Target: Polyketide cyclase / dehydrase and lipid transport, from Planctomycetota.

Target sequence: MKPITFSCEARLGLTPEEIARLILDLDRWPDFEGYGPLPGIRAAAFEARTPEVVGTVIRVSNTDGSSHTEEVVEWDPERRLRLRMGGFSPPLSRLATGFDETWEFEQGAGLTRVVRSFALHPRSSAGRPFLRLISLLLRRAIARHLRQMKEAGRTDQNPLAPQANEAGRTSGS

Starting minibinder sequence: SSEVLVRKYNQMRAALGADSTPEGLKRRFVSAVESLAASSDPEVQEFLQETKEVMEEDAGEMDPELLAIIRRIKREAQ

Here is the predicted structure of the unmutated complex.
């Protein structure tokens, strides 16, 4: 069965290595707020942690009481990181066998172009329309999260000292 | 607003959990999209329009009967 795919993109003021460190900083995972009925993350904890990072497994508890795991399957912090999501609590477990998330980085001009891509694997053709609705919510949640990362990278910086410039612009409501 | 979407989604989650057979899922999906179409909330109508667009992109992977139903659903106007 063909996966449901989408991607989101942003240019961030963080280096790829800084982004990779944030991904492993589980205290920051609740920055993912979700979107509408799609839950945000309440907490995350390592179930397994490897020195190589690949094979690291993270248990995620979401704000609606659902849970899942994320396993690191590729960790090249200068170029690409991949996570496999699985172990979904119901009802998502009835709709999908797993999600794949890929982070791709291209650094240039003092910014990092980040592409976050998802592949959602349907369990059945009957549930596929529901998983497609979830993909729209997830895309919006990911776009919001990238916007938060972009704004966070700008709020602590004033490159035009002395301070004559405006405070960092926030577009998030 | 997002509150209306949350309410509609939670109704769909509860219904999905109760009946996961292929026929049950088809029936629940039709009911869900008809409920979205009936809402006067502009955010819900925008979400319905996105749903229709992605269902067209997914047409080759979708049950033809469901695709025909989504194509007929009119957005709420005036």
């Amino acid at each position: 069965m063909k996966p449901i795919t989408f991607s989101c993109e942003a240019r961030l003021g963080l280096t790829p290595e800084e982004i990779a460190r944030l991904i492993l900083d589980l205290d920051r995972w609740p920055d993912f707020e979700g979107y509408g009925p799609l839950p945000g993350i309440r907490a995350a904890a390592f179930e397994a942690r490897t020195p190589e990072v690949v094979g690291t497994v993270i248990r995620v508890s979401n704000t609606d009481g659902s849970s899942h795991t994320e396993e690191v399957v590729e960790w090249d912090p200068e170029r690409r990181l991949r996570l496999r999501m699985g172990g979904f609590s119901p009802p998502l477990s009835r709709l999908a066998t797993g999600f794949d998330e890929t982070w791709e980085f291209e650094q240039g001009a003092g910014l990092t172009r980040v592409v976050r891509s998802f592949a959602l694997h349907p369990r059945s053709s009957a549930g596929r329309p529901f998983l497609r609705l979830i993909s729209l919510l997830l895309r919006r949640a990911i776009a919001r999260h990238l916007r938060q990362m972009k704004e966070a990278g700008r709020t602590d910086q004033n490159p035009l000292a002395p301070q004559a410039n405006e405070a960092g612009r926030t577009s998030g409501s | 607003s997002s509150e209306v979407l949350v309410r509609k989604y939670n109704q769909m989650r509860a219904a999905l959990g109760a009946d996961s057979t292929p026929e049950g899922l088809k029936r629940r999906f039709v009911s869900a999209v008809e409920s979205l179409a009936a809402s006067s909330d502009p955010e819900v109508q925008e979400f319905l329009q996105e749903t229709k667009e992605v269902m067209e992109e997914d047409a080759g992977e979708m049950d033809p009967e469901l695709l025909a139903i989504i194509r007929r659903i009119k957005r709420e106007a005036q």

All structures and changes in binding described here were predicted by computation, and none was measured.

## Candidate 1: R13M

R13M, in the binder's first helix, gave a predicted gain in binding. Arginine had formed a salt bridge with target D64 and rested against target P91. Methionine gave up the bridge, kept P91 and reached target I134, suggesting that a flexible nonpolar side chain suited this spot. Binder E43 also lost a hydrogen bond to target Y35. R13M was carried forward.

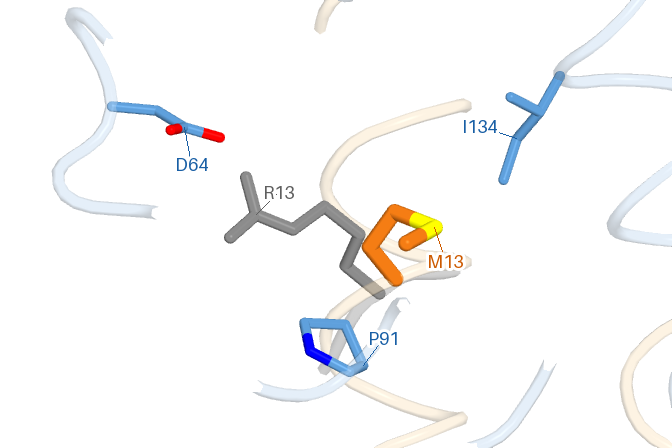
R13M beside target D64, P91 and I134, with the old side chain gray, the new one orange and target residues blue. Here and below, any dashes link polar atoms that lie close in one sampled model; the description keeps to bonds found in a majority of the models.

## Candidate 2: G17Q and F47K

With G17Q in helix 1 and F47K in helix 3, predicted binding was reduced relative to the running best. Q17 met target P90 and made a backbone hydrogen bond with target R94. Lysine, however, kept none of F47's contacts with target L133, L136 and L137, and binder E50 lost its salt bridge to target R140. Removing a ring from those leucines was the likelier cause, though the pair did not isolate it. Neither substitution was kept.

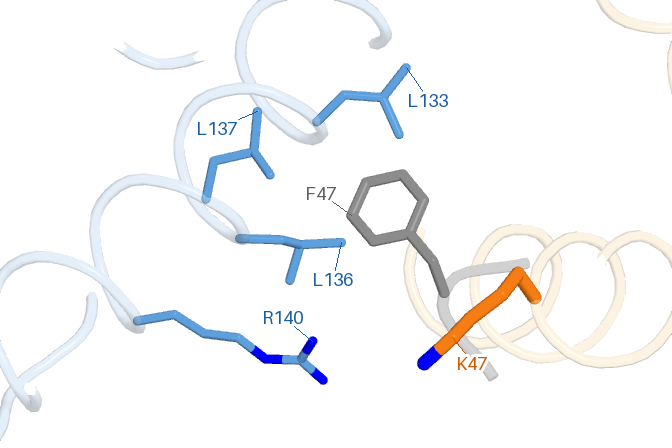
F47K with target L133, L136, L137 and R140.

## Candidate 3: D58E

D58E, in helix 3, produced a large predicted loss and was dropped. Aspartate had lain against target R128 and formed a salt bridge with it. Glutamate carries the same charge on a longer arm, but the complex could not be modelled reliably, so no contacts explained the loss.

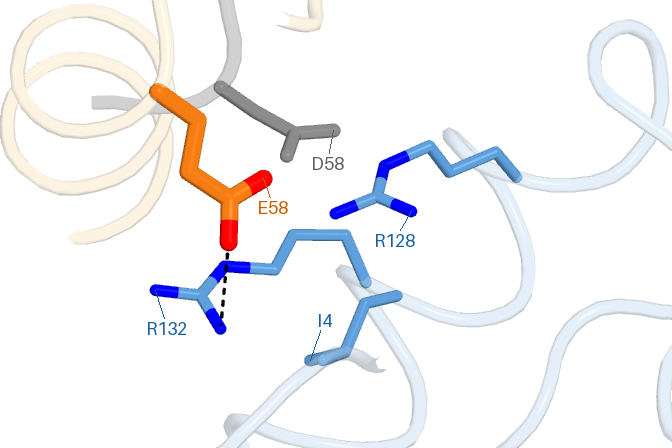
D58E near target I4, R128 and R132.

## Candidate 4: E61R

The modelled interaction got weaker with E61R in helix 3. Glutamate had sat against target K2 and R128, both positively charged. Arginine still touched K2 but brought its own positive charge close to both, making repulsion a plausible cause. The running best retained E61.

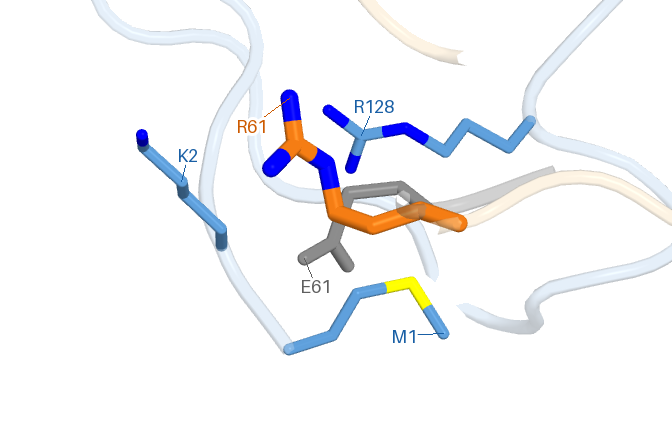
E61R alongside target M1, K2 and R128.

## Candidate 5: Y9W

Y9W, in helix 1, greatly improved predicted binding. In the running best, tyrosine had touched target P37, in a loop, and the helical target residues I134 and L137. Tryptophan held all of these and added target L133, although binder M13 lost touch with I134. The larger ring system probably covered this hydrophobic surface more fully. Y9W joined R13M in the running best.

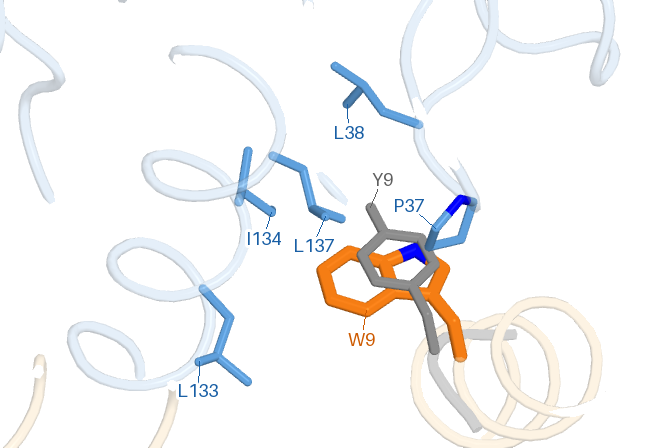
Y9W among target P37, L38, L133, I134 and L137.

## Candidate 6: R28A

Predicted binding was essentially unchanged by R28A in helix 2. Arginine had only grazed target F130, and alanine did the same, so the long charged side chain apparently contributed little. Nearby, binder L25 gained contact with F130 while binder F29 lost target L133. The running best stayed as it was.

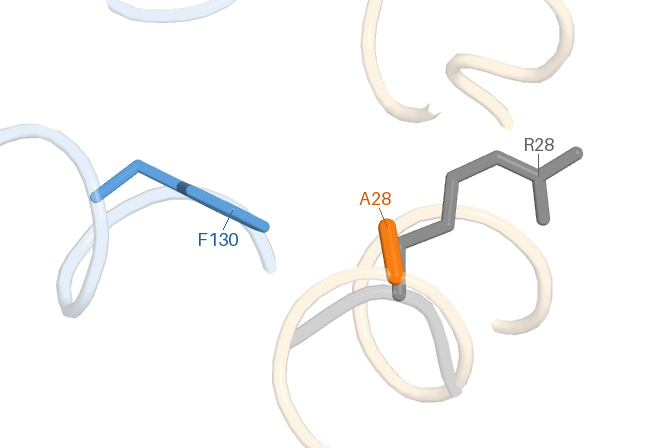
R28A next to target F130.

## Candidate 7: R28F and M62F

Combining R28F in helix 2 with M62F in the loop after helix 3 made a candidate far inferior by the score. F28 settled against target F130, and F62 met target P129 as methionine had. Binder E57 lost its salt bridge to target R132, while binder D58 and E61 gained bridges to target R132 and R128, respectively. These contacts did not account for so large a loss, and both substitutions were discarded.

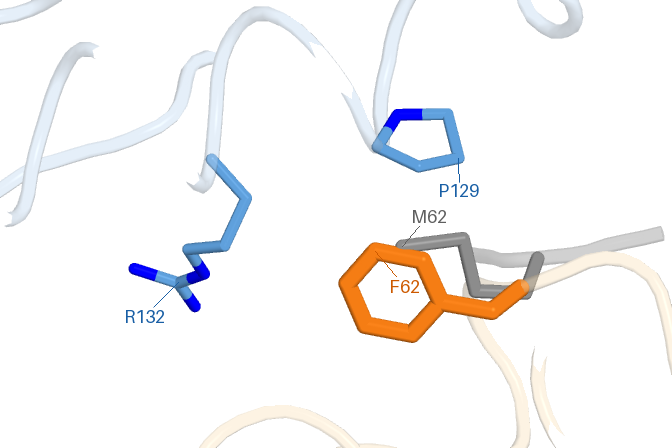
M62F with target P129 and R132.

## Candidate 8: D58E

D58E, now made on the running best containing W9, left predicted binding about the same. Glutamate kept the salt bridge to target R128 and added one to target R132, while binder M62 lost contact with target P129. The contrast with candidate 3, whose structure was uncertain, argued against a general penalty for the longer acid. D58 was retained.

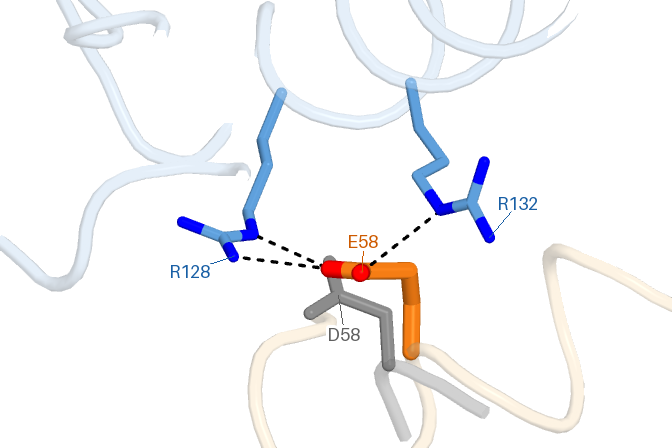
D58E beside target R128 and R132.

## Candidate 9: E50I

A large predicted loss followed E50I in helix 3. Glutamate's salt bridge with target R140 gave way to a nonpolar contact with target L136, and binder F47 slipped off target L137. The new packing seemed a poor exchange for the charge pair and the aromatic contact, and E50 stayed.

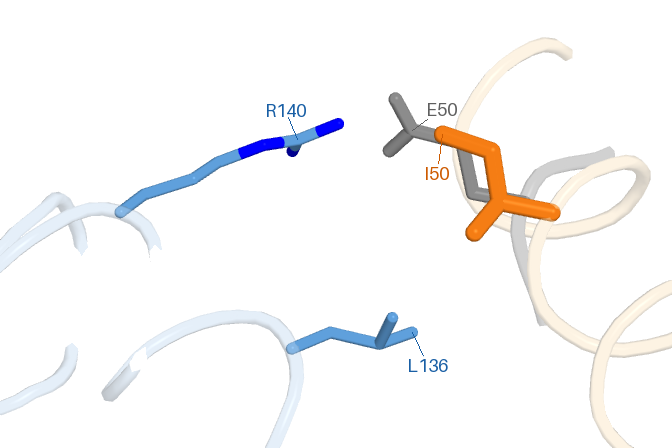
E50I near target L136 and R140.

## Candidate 10: F29Q and F47V

The candidate carrying F29Q in helix 2 and F47V in helix 3 was expected to be a much weaker binder. F29 had covered target P129, F130 and L133, and F47 had covered target L133, L136 and L137. No dependable bound arrangement emerged for the variant. Trading both rings for a polar side chain and a small one plausibly stripped away central hydrophobic packing, but their shares could not be separated. Neither substitution was kept.

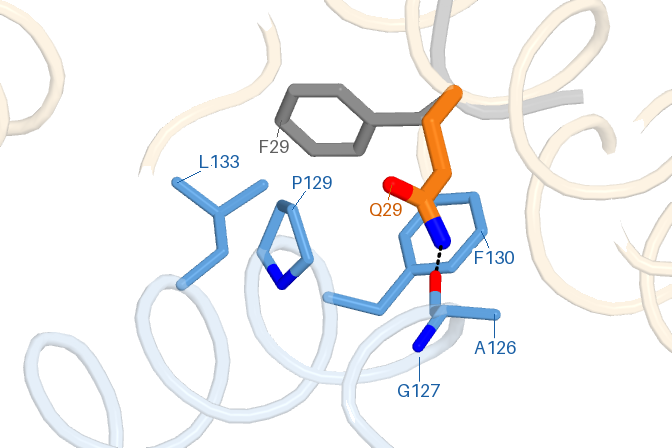
F29Q with target A126, P129, F130 and L133.

## Candidate 11: G17D

G17D, in helix 1, made no appreciable difference to predicted binding. Glycine had only brushed target R94, whereas aspartate formed a salt bridge with it and touched target P91. The cost of drawing charged groups out of water may have offset the new pairing. G17D was not carried forward.

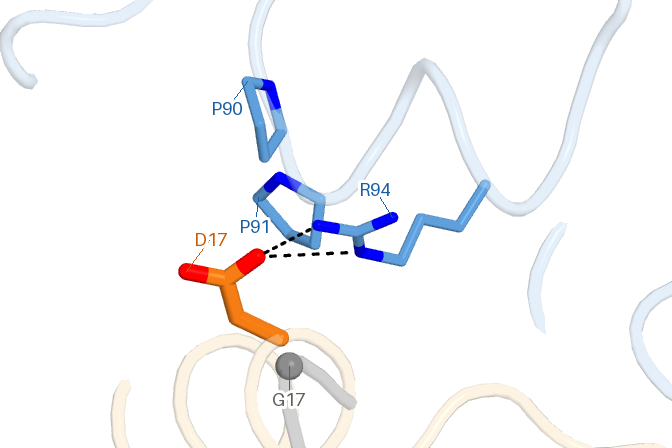
G17D beside target P90, P91 and R94.

## Candidate 12: L16V and G17N

Together, L16V and G17N in helix 1 made the modelled interaction stronger. Valine preserved leucine's contacts with target P91, L95 and F130 and added target R94. Asparagine lay against P91 and hydrogen bonded to R94, while binder S20 and L25 gained contacts with target R94 and F130, respectively. The pair may have seated this region more snugly, though neither substitution could be credited alone. Both entered the running best.

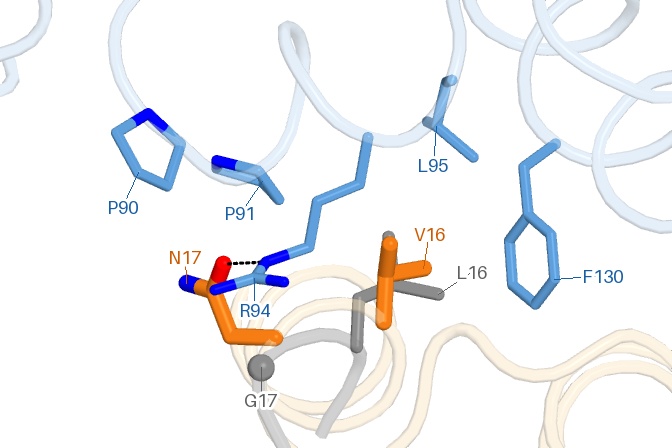
L16V and G17N with target P90, P91, R94, L95 and F130.

## Candidate 13: N17Q

With N17Q in helix 1, predicted binding held about level. The longer amide touched target P90 instead of P91 and lost the hydrogen bond to target R94, which suggested that this bond was dispensable. The running best kept N17.

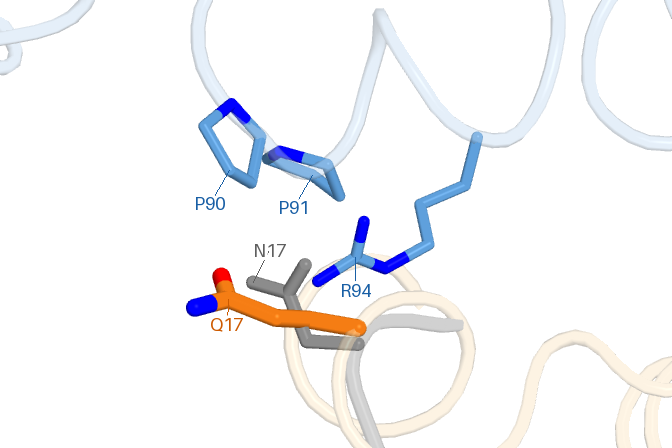
N17Q near target P90, P91 and R94.

## Candidate 14: F29I and V54D

F29I in helix 2 and V54D in helix 3 sharply reduced predicted binding. Isoleucine still met target P129 and F130 but no longer reached target L133. Aspartate stayed against target R132 but lost valine's contact with target L136, and R132 switched its salt bridge from binder E57 to D58. Thinner coverage of the target's leucines at either position could have been responsible. Both substitutions were dropped.

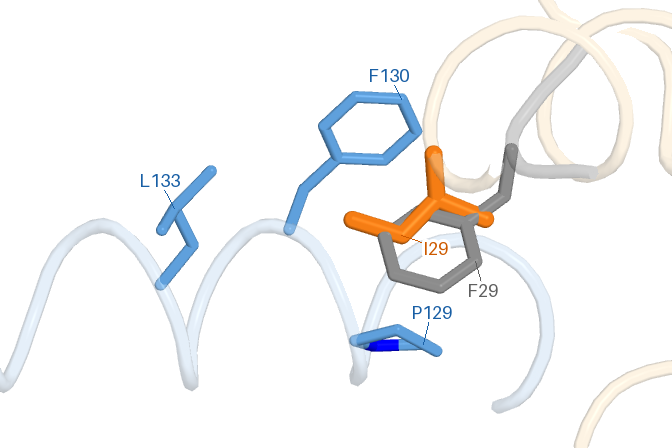
F29I alongside target P129, F130 and L133.

## Candidate 15: W9N

The modelled interaction became far weaker with W9N in helix 1. Asparagine touched only target P37, giving up tryptophan's contacts with target L133, I134 and L137. Binder E50 gained a salt bridge to target R139 and contact with target L136, evidently too little to compensate. Like the comparison with tyrosine, this pointed to the value of a broad aromatic surface, and W9 stayed.

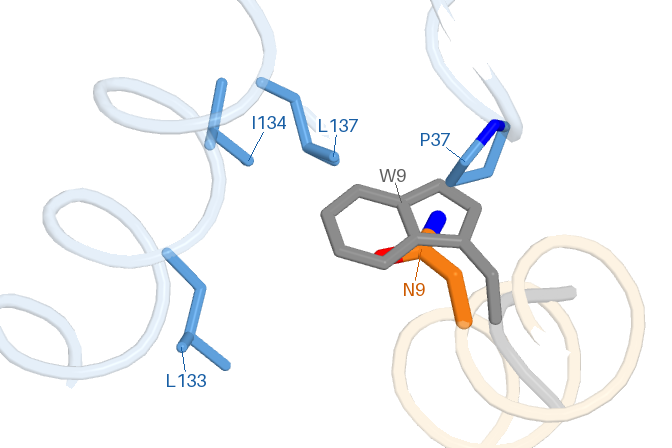
W9N among target P37, L133, I134 and L137.

## Candidate 16: L5Q

L5Q, early in helix 1, brought a large predicted loss. Leucine had rested on target P37, whereas glutamine found no lasting partner. Binder M12, V16 and M62 also lost contacts, although N17, R28 and E43 gained some. Leucine may have helped position the helix against the target loop, and it was retained.

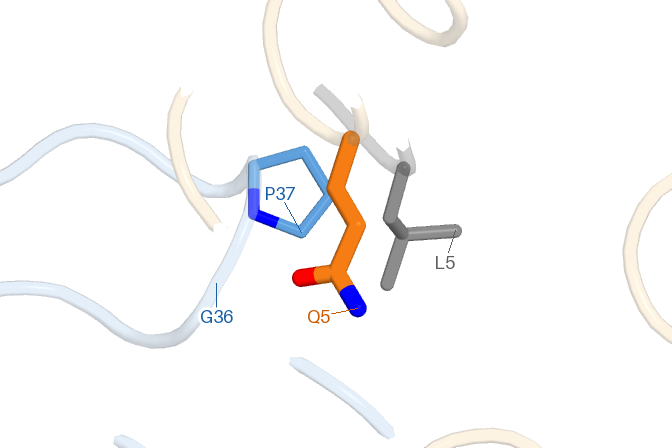
L5Q next to target G36 and P37.

## Candidate 17: R28A and A32F

R28A with A32F, both in helix 2, improved predicted binding. Alanine at 32 had made no consistent target contact, but phenylalanine reached target L133, and A28 now sat against target F130. Binder M13 and L25 both gained target L95, while binder M12 lost L133 and binder V54 lost target L136. R28A alone had been neutral in an earlier background, so the new ring probably contributed, perhaps helped by the smaller neighbour. Both substitutions were kept.

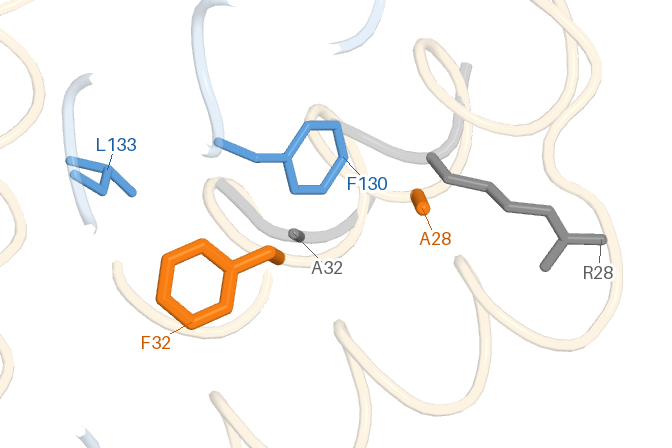
R28A and A32F with target F130 and L133.

## The overall best design

Candidate 17 was the overall best and was far superior to the start by the score. It carried Y9W, R13M, L16V, G17N, R28A and A32F, and its interface was predicted with confidence.

Final sequence: SSEVLVRKWNQMMAAVNADSTPEGLKRAFVSFVESLAASSDPEVQEFLQETKEVMEEDAGEMDPELLAIIRRIKREAQ

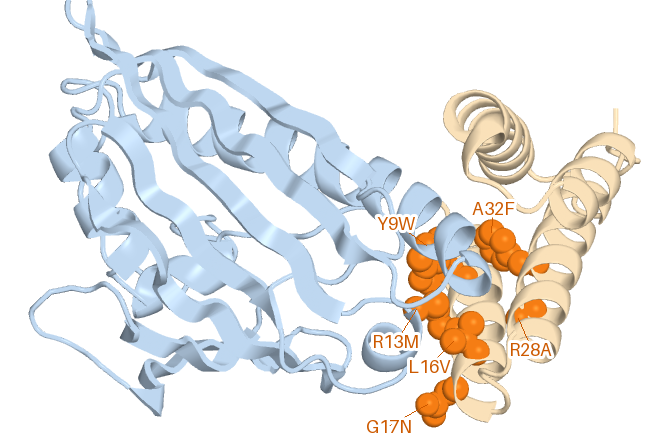
The whole final complex, with the target pale blue, the binder pale orange and side chains that differ from the start as orange spheres.

## What the predictions favored

The predictions favored broad hydrophobic coverage of target P129, F130, L133, I134 and L137, supplied chiefly by tryptophan at binder position 9 and phenylalanines at 29, 47 and probably 32. The evidence for the phenylalanines came only from paired substitutions. Leucine was preferred to glutamine at binder position 5, near target P37, and methionine to arginine at 13, near target P91 and L95. Binder V16 and N17 were favored as a pair, although position 17 tolerated several side chains, and alanine sufficed at 28.

Around this core, the models favored acidic binder residues facing the target's basic ones: E50 for target R140, E57 and D58 for target R132 and R128, and E61 near target K2 and R128. Additional salt bridges did not by themselves bring a predicted gain. The predictions argued against smaller or polar replacements for the core aromatics, a positive charge at binder position 61, exchanging the acid at 50 for a nonpolar side chain, and placing phenylalanines at 28 and 62 together.